# Minibinder against the ribonuclease VapC: the helix 2 interface

## The surface being covered

The binder covers a mixed surface on VapC: a greasy strip with a tryptophan in it, edged by charged side chains of both signs. Most of this surface is helical, with short loops contributing the rest. VapC is the toxin half of a bacterial toxin–antitoxin pair and cuts RNA. The binder is a 94-residue minibinder.

Nothing described here has been made or tested in a laboratory: the structures are computed models, and every effect on binding is a prediction.

Target, ribonuclease VapC (possibly one domain of it): MKYLLDTNICVYWRKGNDHIEQKILSGGIDNILVSFITASELYYGAYKSERVDENLAMIRNLIDHINVIESDDAISEAFGKLKASLEKAGMIIDDADLFIAACALVHGLTVVTNNTKHFKRIEDLKLDNWI

Starting design: MKKEKTEEEIKELDELMKEVRKLYEEMSKELDEMIERVEKEYEETGEDDEDKKSKLKKQIYMLRDMRFLLFLFYLKIQRDVERRKEELRRLREQ

A model of the two together, with the target as the first chain:
């Protein structure tokens, strides 16, 4: 099973979380992915911090060890379809979350987040919480 | 090439991974204990001693980052060993 981690899960992972570590150990690092949105947010956090150089080095090490899903045409179409459909239903979801969901739906991934409330509104999306 | 030799290499990789896992578990336990000790000292240090609080906080971040890098390194070894074992299994099937 392949997992798409959100930014908060990556932060908890770096700080040390036994459940996250057990999940990654059992599944193997090749099955752990982040989107380019999550990578962008991790870099933003590093540049915003008091220890920019140290945090950049750590984020680069993390990115070097996991698979990063880049955007493509299939993800762009899935995003547009999701956003239009949810707006018709009167549901507003942040664009960053919609891109993460689009990545997961296109690639058949399970989204891992501690904020499942935002993603539960998306039909057919597989969700897990490792917190 | 000899099928027996590839089976022997797979067995050697399994034994290596057992030793690597043991070392990883010992090192991670030591780092976790060090982190707990520094965190306790941080909590026991008064807010009026800003220099000590700041130094302890930096030590905590450094130790947590060392712990995280140890985990990533272990995962890389695990992945590389599994990829080699899979390659050997494919050669055995020929």
């Amino acid at each position: 099973m392949k997992y798409l981690l959100d930014t908060n899960i990556c932060v908890y992972w770096r700080k040390g979380n036994d459940h996250i570590e057990q999940k990654i150990l059992s599944g193997g690092i090749d099955n752990i992915l982040v989107s380019f949105i999550t990578a962008s947010e991790l870099y933003y956090g590093a540049y915003k911090s008091e220890r920019v150089d140290e945090n950049l080095a750590m984020i680069r090490n993390l990115i070097d060890h996991i698979n990063v899903i880049e955007s493509d045409d299939a993800i762009s179409e899935a995003f547009g379809k999701l956003k239009a459909s949810l707006e018709k239903a009167g549901m507003i979801i942040d664009d960053a979350d919609l891109f993460i969901a689009a990545c997961a739906l296109v690639h058949g991934l399970t989204v891992v987040t501690n904020n499942t409330k935002h993603f539960k509104r998306i039909e057919d999306l597989k969700l897990d919480n490792w917190i | 090439m000899k099928k027996e030799k590839t089976e022997e290499e797979i067995k050697e990789l399994d034994e290596l991974m057992k030793e690597v896992r043991k070392l990883y578990e010992e090192m991670s336990k030591e780092l976790d204990e060090m982190i707990e000790r520094v965190e306790k000292e941080y909590e026991e240090t008064g807010e009026d001693d800003e220099d000590k609080k700041s130094k302890l906080k930096k030590q905590i971040y450094m130790l947590r980052d060392m712990r995280f890098l140890l985990f990533l390194f272990y995962l890389k070894i695990q992945r590389d060993v599994e990829r080699r074992k899979e390659e050997l299994r494919r050669l055995r099937e020929q």

On the target, the greasy strip includes Trp13, Ile24, Leu25, Ile29, Met58 and Leu62. Around it lie the basic residues Arg14, Lys15 and Arg51, the acidic residues Asp18, Glu21 and Asp30, and the polar Asn61 and His65. The binder meets them almost entirely with its helix 2. Phe68, Leu69, Phe71, Leu72, Tyr74 and Leu75 supply the hydrophobic contacts, while Asp65, Arg67, Arg79 and Arg83 face charged partners.

Each step below is compared with the parent sequence, meaning the best design so far. At first, that is the starting design.

## The middle of helix 2 and its charged neighbors

Step 1 combines D65V, R67H, F68A and L69M. The set is predicted to weaken binding severely. In the parent sequence, Asp65 forms a salt bridge with target Arg14 and lies against Met58, while Arg67 pairs with target Glu21. Phe68 rests on Trp13, Arg14, Met58 and Leu62, and Leu69 covers Met58 and Asn61. The modeling gives no trustworthy placement for the variant, so its new contacts cannot be read. A likely contributor is the loss of the large aromatic side chain at 68, but the four substitutions are not separated.

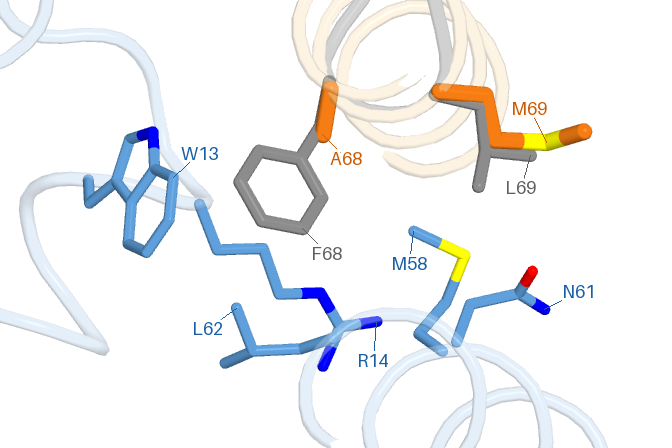
Close-up of F68A and L69M laid onto the earlier design's pose, with the old side chains gray, the new ones orange, and target residues Trp13, Arg14, Met58, Asn61 and Leu62 blue. Only one of the repeated predictions is pictured each time, with dashes for its possible hydrogen bonds; a bond that most other predictions lack is treated as absent in the text.

Step 2 returns to the parent sequence and makes F71Y, L72V, R79K and R83V. This version, too, is predicted to bind much worse. Phe71 normally sits among target Trp13, Glu21, Ile24 and Leu25, and Leu72 touches Trp13 and His65. Nearer the end of the helix, Arg79 lies along Ile29 and Asp30, and Arg83 forms a salt bridge with Asp30. Again the model offers no reliable pose to compare. R83V removes a positive charge that faces an acid, which may be part of the cause, though the group cannot be untangled.

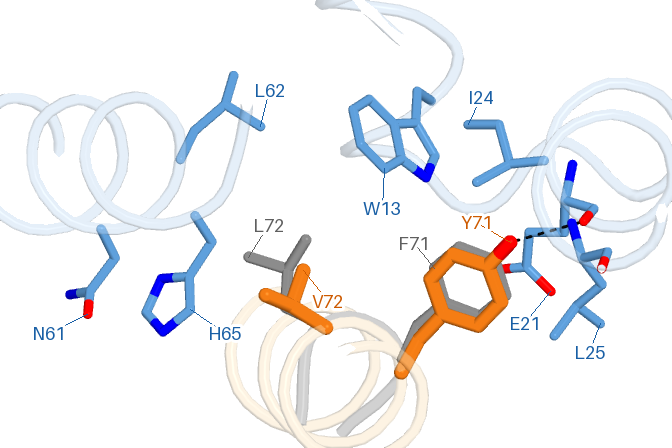
Close-up of F71Y and L72V, with target residues Trp13, Glu21, Ile24, Leu25, Asn61, Leu62 and His65.

Step 3 introduces Y24T in helix 1 together with L69K, K76Q and R83Y in helix 2. The combination is predicted to be strongly deleterious. Tyr24 had only a slight contact with target Glu21, and Thr24 has no lasting one. Lys69 gives up the cover over Met58 and merely grazes Asn61. Gln76 keeps the light touch on His65 that Lys76 had, whereas Tyr83 replaces a salt bridge to Asp30 with a glancing contact. Elsewhere, Leu72 comes away from Trp13 and Leu75 from Leu25, and the binder's Asp32 ends up near target Asp18. Those two like charges should repel, which may add to the damage.

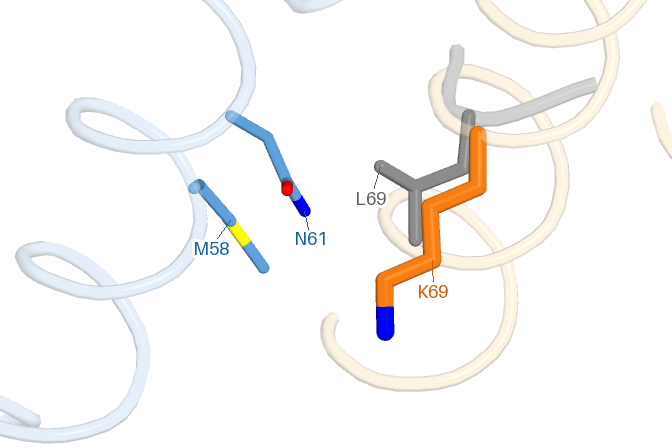
Close-up of L69K, with target residues Met58 and Asn61.

## Position 75, over Ile29

Step 4 is a single substitution, L75A. It is predicted to strengthen binding, and L75A is carried into the parent sequence. Leu75 reaches target Ile24, Leu25 and Ile29; Ala75 keeps only Ile29. The contacts do not explain the gain, since there are fewer of them. Perhaps a smaller side chain simply fits better here, but the model does not show that directly.

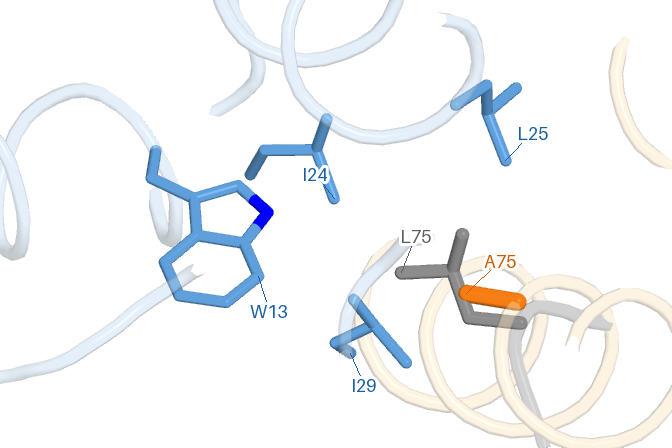
Close-up of L75A, with target residues Trp13, Ile24, Leu25 and Ile29.

## From Arg14 to Asp30

Step 5 tries D65V, F68W, L69M and Q78I together. Binding is predicted to be much worse. Trp68 keeps every neighbor of Phe68 and adds a hydrogen bond to target Asn61, while Met69 retains Asn61 but loses Met58. Ile78 touches Leu25 as lightly as Gln78 did, and Lys57 picks up a salt bridge with target Glu50. Val65 still lies against Met58, but the salt bridge to Arg14 is gone. Leaving that arginine without its acidic partner is a plausible reason for the loss, although three other changes accompany it.

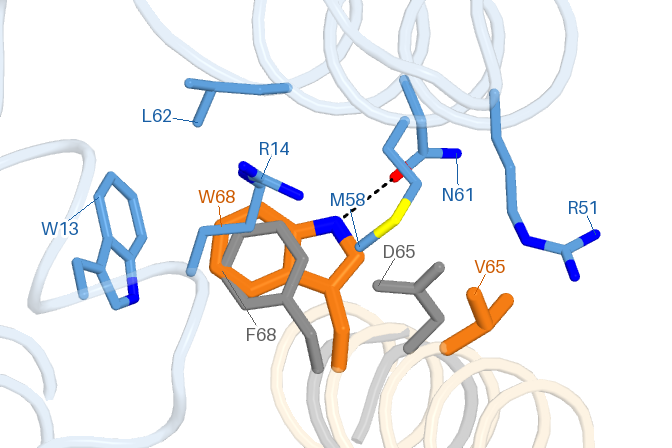
Close-up of F68W and D65V, with target residues Trp13, Arg14, Arg51, Met58, Asn61 and Leu62.

Step 6 brings in D65S, L72I, Q78F and R79F. The variant is predicted to bind worse than the parent sequence. Ser65 has only faint contact with target Met58 and Asn61 and no salt bridge to Arg14. Ile72 stays on Trp13 and His65 but leaves Asn61. Phe78 now covers Leu25, and Phe79 spreads over Gly28, Ile29 and Asp30, giving up the salt bridge that Arg79 makes with Asp30 in this parent. Further along the helix, Lys57 settles on Arg51, and Tyr61 gains contacts with Glu54 and Asn55. Phe68 and Leu69 both lose Met58. The added greasy surface evidently does not make up for what is lost, and the missing negative charge at 65 may be one reason.

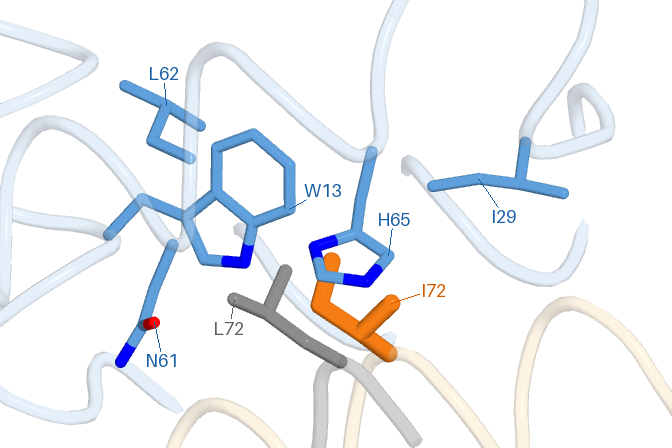
Close-up of L72I, with target residues Trp13, Ile29, Asn61, Leu62 and His65.

Step 7 consists of R64N, F68Y, F71W and Q78P. It is predicted to weaken binding drastically. In the parent sequence, the Arg64 side chain hydrogen-bonds to the backbone of target Lys15, Phe68 and Phe71 fill the greasy strip, and Gln78 lightly meets Leu25. No dependable pose emerges for the variant, so the fate of these contacts is unknown. Proline is a poor fit inside a helix, and Q78P may well disturb the very element that carries the interface.

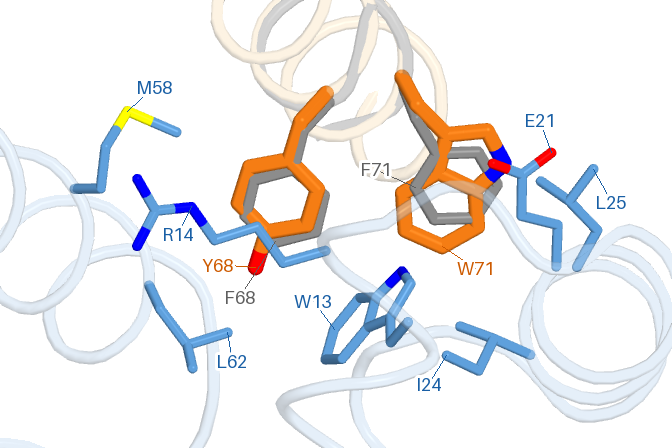
Close-up of F71W and F68Y, with target residues Trp13, Arg14, Glu21, Ile24, Leu25, Met58 and Leu62.

## The Arg51 corner and the Asp30 end

Step 8 makes K58N, M62D, R64Q and R79A. Together they are predicted to be beneficial, and all four join L75A in the parent sequence. Lys58 and Met62 had no steady contact with the target. Now the backbone of Asn58 hydrogen-bonds to target Arg51, and Asp62 forms a salt bridge with the same arginine. There are costs: Gln64 only brushes Arg14 and Lys15, Ala79 drops the salt bridge to Asp30, and Leu72 leaves Asn61. Lys76, however, takes up a salt bridge with Asp30. Placing an acid opposite Arg51 probably helps, but the share due to each substitution is unknown.

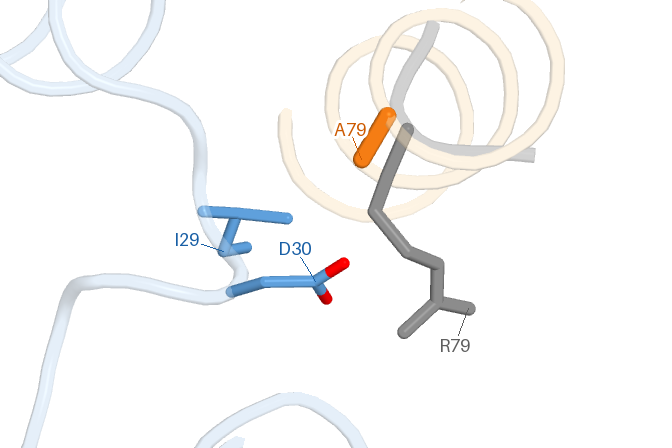
Close-up of R79A, with target residues Ile29 and Asp30.

Step 9 tests K76Q alone. It is predicted to be neutral. Lys76 pairs with target Asp30 and lies against His65; Gln76 keeps His65 and loses the charge pair. Arg83 still forms its own salt bridge with Asp30, which may be why the second one is dispensable.

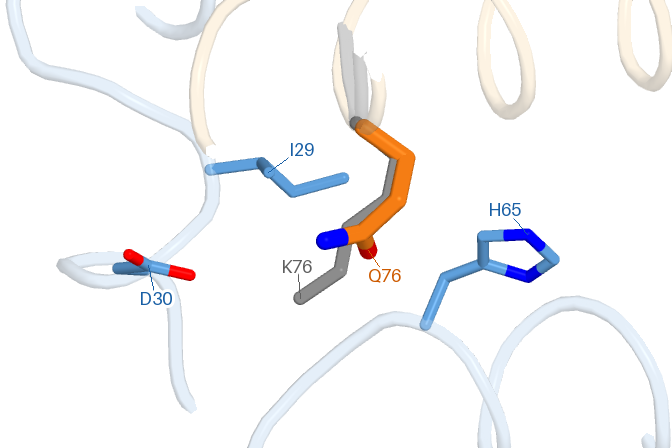
Close-up of K76Q, with target residues Ile29, Asp30 and His65.

Step 10 changes one position, A75E. This substitution is predicted to weaken binding. On paper, Glu75 gains contacts: it reaches target Ile24 and Leu25 as well as Ile29, and its side chain hydrogen-bonds to the backbone of Ile29. Lys76 loses its salt bridge with Asp30, but K76Q shows that this loss alone costs little. A more likely reason is that a charged side chain is poorly suited to a patch of isoleucine and leucine.

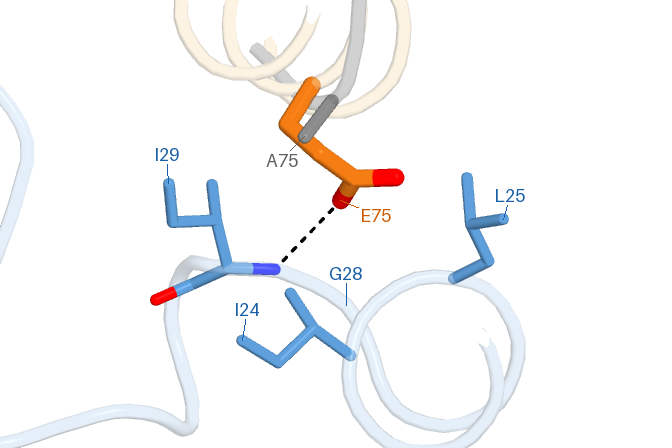
Close-up of A75E, with target residues Ile24, Leu25, Gly28 and Ile29.

## Along helix 2, with position 24

Step 11 joins Y24R, Y61L, L69T and L72F. The result is predicted to bind worse. Arg24 makes light contact with target Glu21 and Leu25, and Leu61 stays against Arg51 as Tyr61 did. Thr69 keeps just a trace of Met58 and no longer covers Asn61. Phe72 holds Trp13 and His65 and extends to Leu62, while Phe68 loses Leu62. Arg67 even gains a salt bridge with Asp18. The larger ring at 72 may crowd out Phe68, though the contacts do not settle the matter.

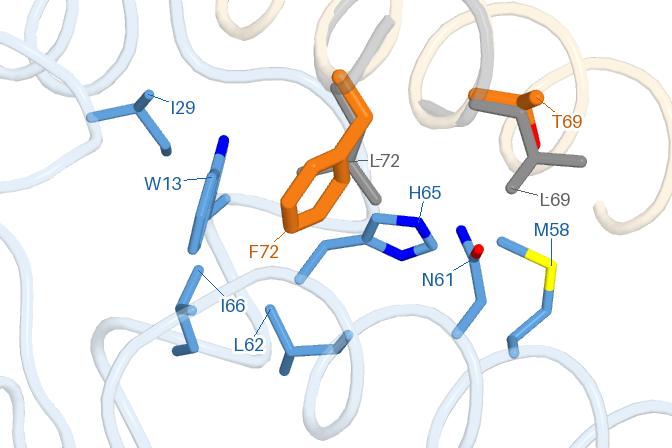
Close-up of L72F and L69T, with target residues Trp13, Ile29, Met58, Asn61, Leu62, His65 and Ile66.

Step 12 sets Y24M beside N58E, D62N and Q78Y. These changes are predicted to be deleterious as a group. Met24 has no steady contact, and Tyr78 meets target Leu25 as faintly as Gln78 did. Phe73 gains His65. At the Arg51 corner, Asn62 has a hydrogen bond where Asp62 had a salt bridge, and Glu58 loses the backbone hydrogen bond and sits near target Glu54. Repulsion between those two acids is a reasonable suspect.

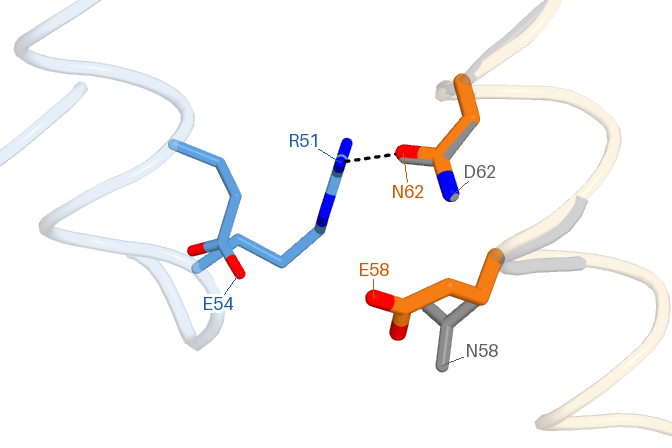
Close-up of N58E and D62N, with target residues Arg51 and Glu54.

Step 13 applies Y61V, Q64A, F71Y and R83Y. Predicted binding is again worse than that of the parent sequence. Val61 has only slight contact with target Arg51, and Ala64 only slight contact with Arg14. Asn58 still hydrogen-bonds to Arg51, but no longer through its backbone. Tyr71 keeps all of Phe71's neighbors and adds a side-chain hydrogen bond to the backbone of Glu21. Tyr83 touches nothing, so the salt bridge from Arg83 to Asp30 disappears, and the binder's Asp80 comes close to that same acid. This less favorable charge balance around Asp30 may account for some of the loss.

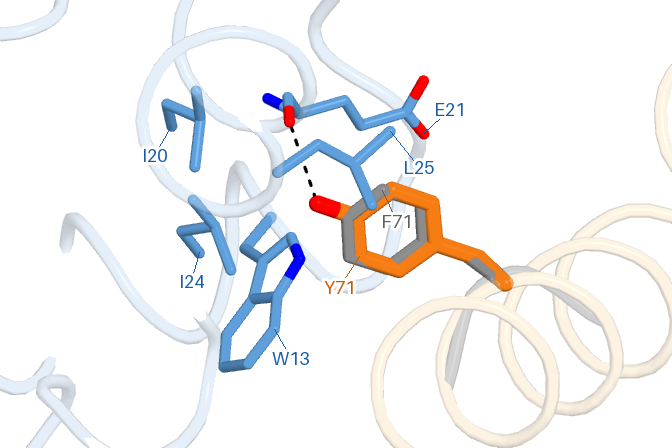
Close-up of F71Y, with target residues Trp13, Ile20, Glu21, Ile24 and Leu25.

## The loop at 47 and single positions on helix 2

Step 14 is E47K, in a loop of the binder. It is predicted to make essentially no difference. Neither Glu47 nor Lys47 has a steady contact with the target, so even a reversal of charge has little to act on.

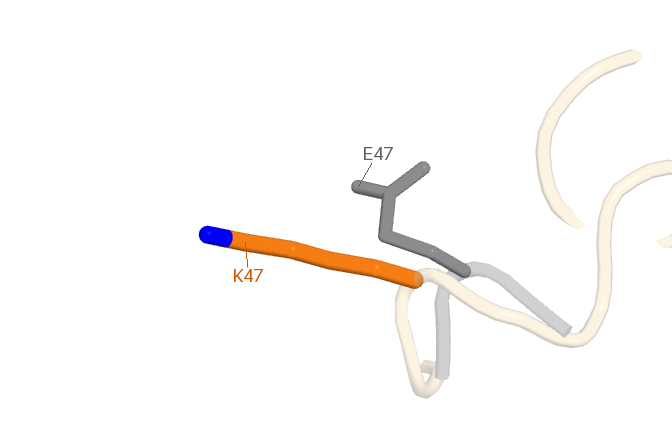
Close-up of E47K, with no target residue close enough to be drawn.

Step 15 is Y74F. Binding is predicted to stay about the same. Both rings lie against target Leu25, and the Gln78 side chain gains a hydrogen bond to the backbone of Leu25. The aromatic ring, present in both versions, seems to be what counts here.

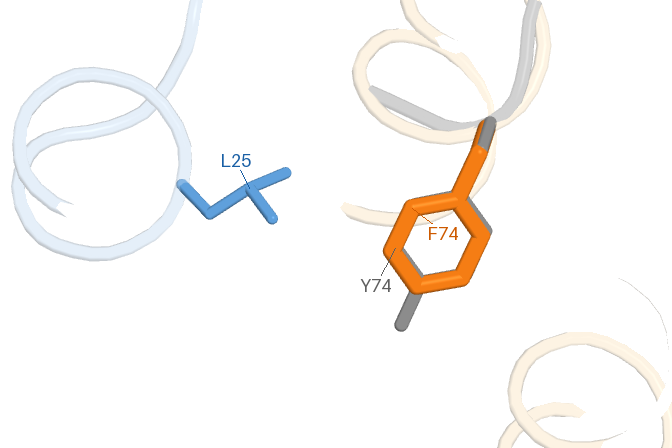
Close-up of Y74F, with target residue Leu25.

Step 16 isolates L69T, and the substitution is predicted to be neutral. Leu69 covers target Met58 and Asn61; Thr69 gives up that packing for a hydrogen bond to Asn61, while Leu72 moves onto Asn61. The new polar contact may offset the lost greasy one.

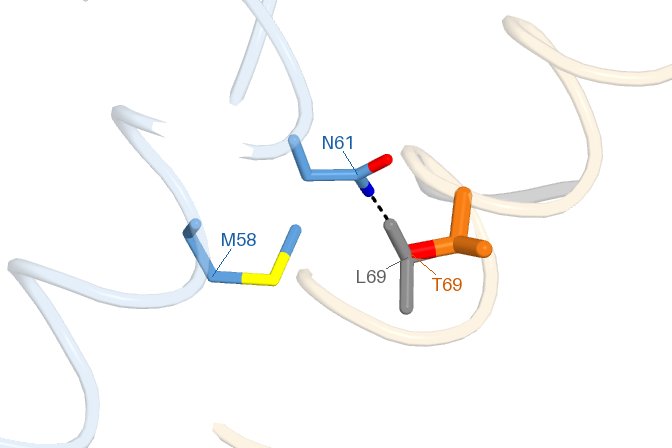
Close-up of L69T, with target residues Met58 and Asn61.

Step 17 places a serine at 76, K76S. No real change in binding is predicted. Ser76 loses the salt bridge with target Asp30 and has only light contact with Ile29 and His65, while Leu72 gains Asn61. As with K76Q, the remaining pair between Arg83 and Asp30 may be enough.

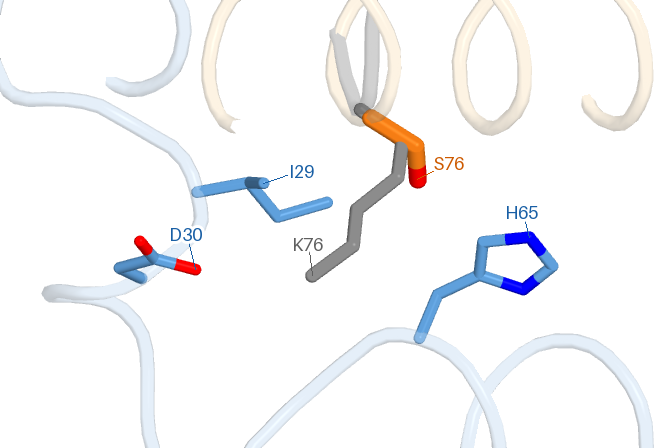
Close-up of K76S, with target residues Ile29, Asp30 and His65.

Step 18 is N58D. It is predicted to be neutral as well. Asp58 keeps the backbone hydrogen bond to target Arg51 and adds a salt bridge to it. Since Asp62 already pairs with that arginine, a second acid may have little left to offer.

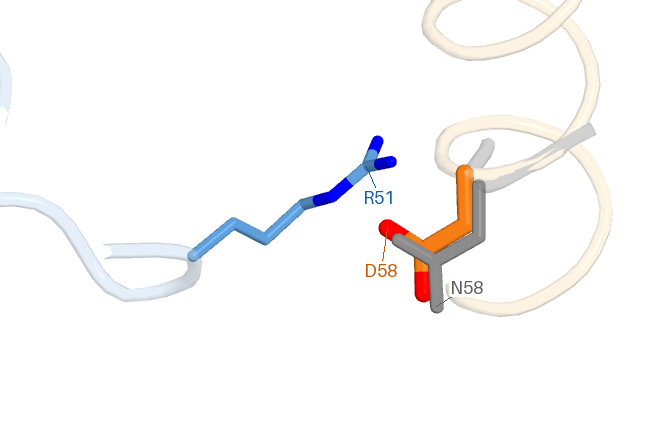
Close-up of N58D, with target residue Arg51.

## The resulting design

The best design overall is the parent sequence established at step 8. It differs from the starting design by K58N, M62D, R64Q, L75A and R79A, and is predicted to bind far better.

Final design: MKKEKTEEEIKELDELMKEVRKLYEEMSKELDEMIERVEKEYEETGEDDEDKKSKLKNQIYDLQDMRFLLFLFYAKIQADVERRKEELRRLREQ

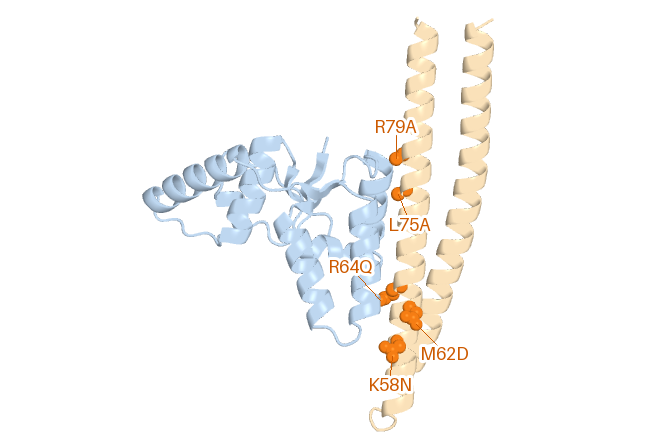
The whole final complex, with the target pale blue, the binder pale orange, and the side chains that differ from the start shown as orange spheres.

## What this target wants from a binder

The predictions favor one helix that lays a hydrophobic face on VapC and places charges at its edges. Phe68, Phe71 and Leu72 form the center of that face, over target Trp13 and its neighbors. Every replacement tried at these three positions, whether smaller, larger or more polar, belongs to a losing group. Keeping them is therefore the cautious choice, though none was tested alone. Position 74 needs an aromatic ring, and Tyr and Phe serve equally well in the model.

Position 75 gives the clearest lesson, because both of its substitutions were tested alone. Small and uncharged is favored: Ala is predicted to beat both Leu and Glu, even though each of those touches more of the target. More contact is not automatically better binding.

Charges should oppose those of the target. Asp65 suits Arg14, Asp62 suits Arg51, and Arg83 suits Asp30; removing any of them occurs only in losing groups, so the evidence is consistent but shared. Arg67 facing Glu21 follows the same logic, with only one grouped trial behind it. At position 58, Asn and Asp are predicted to be equivalent, while Glu, near target Glu54, appears in a losing set.

Other positions leave more freedom. In the final design, Lys76 can become Gln or Ser, and Leu69 can become Thr, with little predicted effect, although Lys69 appears in a much weaker combination. Loop position 47 tolerates a reversed charge. What to avoid is a charged side chain against the Ile24, Leu25 and Ile29 patch, an acid brought close to the target's own acids and, as a general precaution, proline within the binding helix.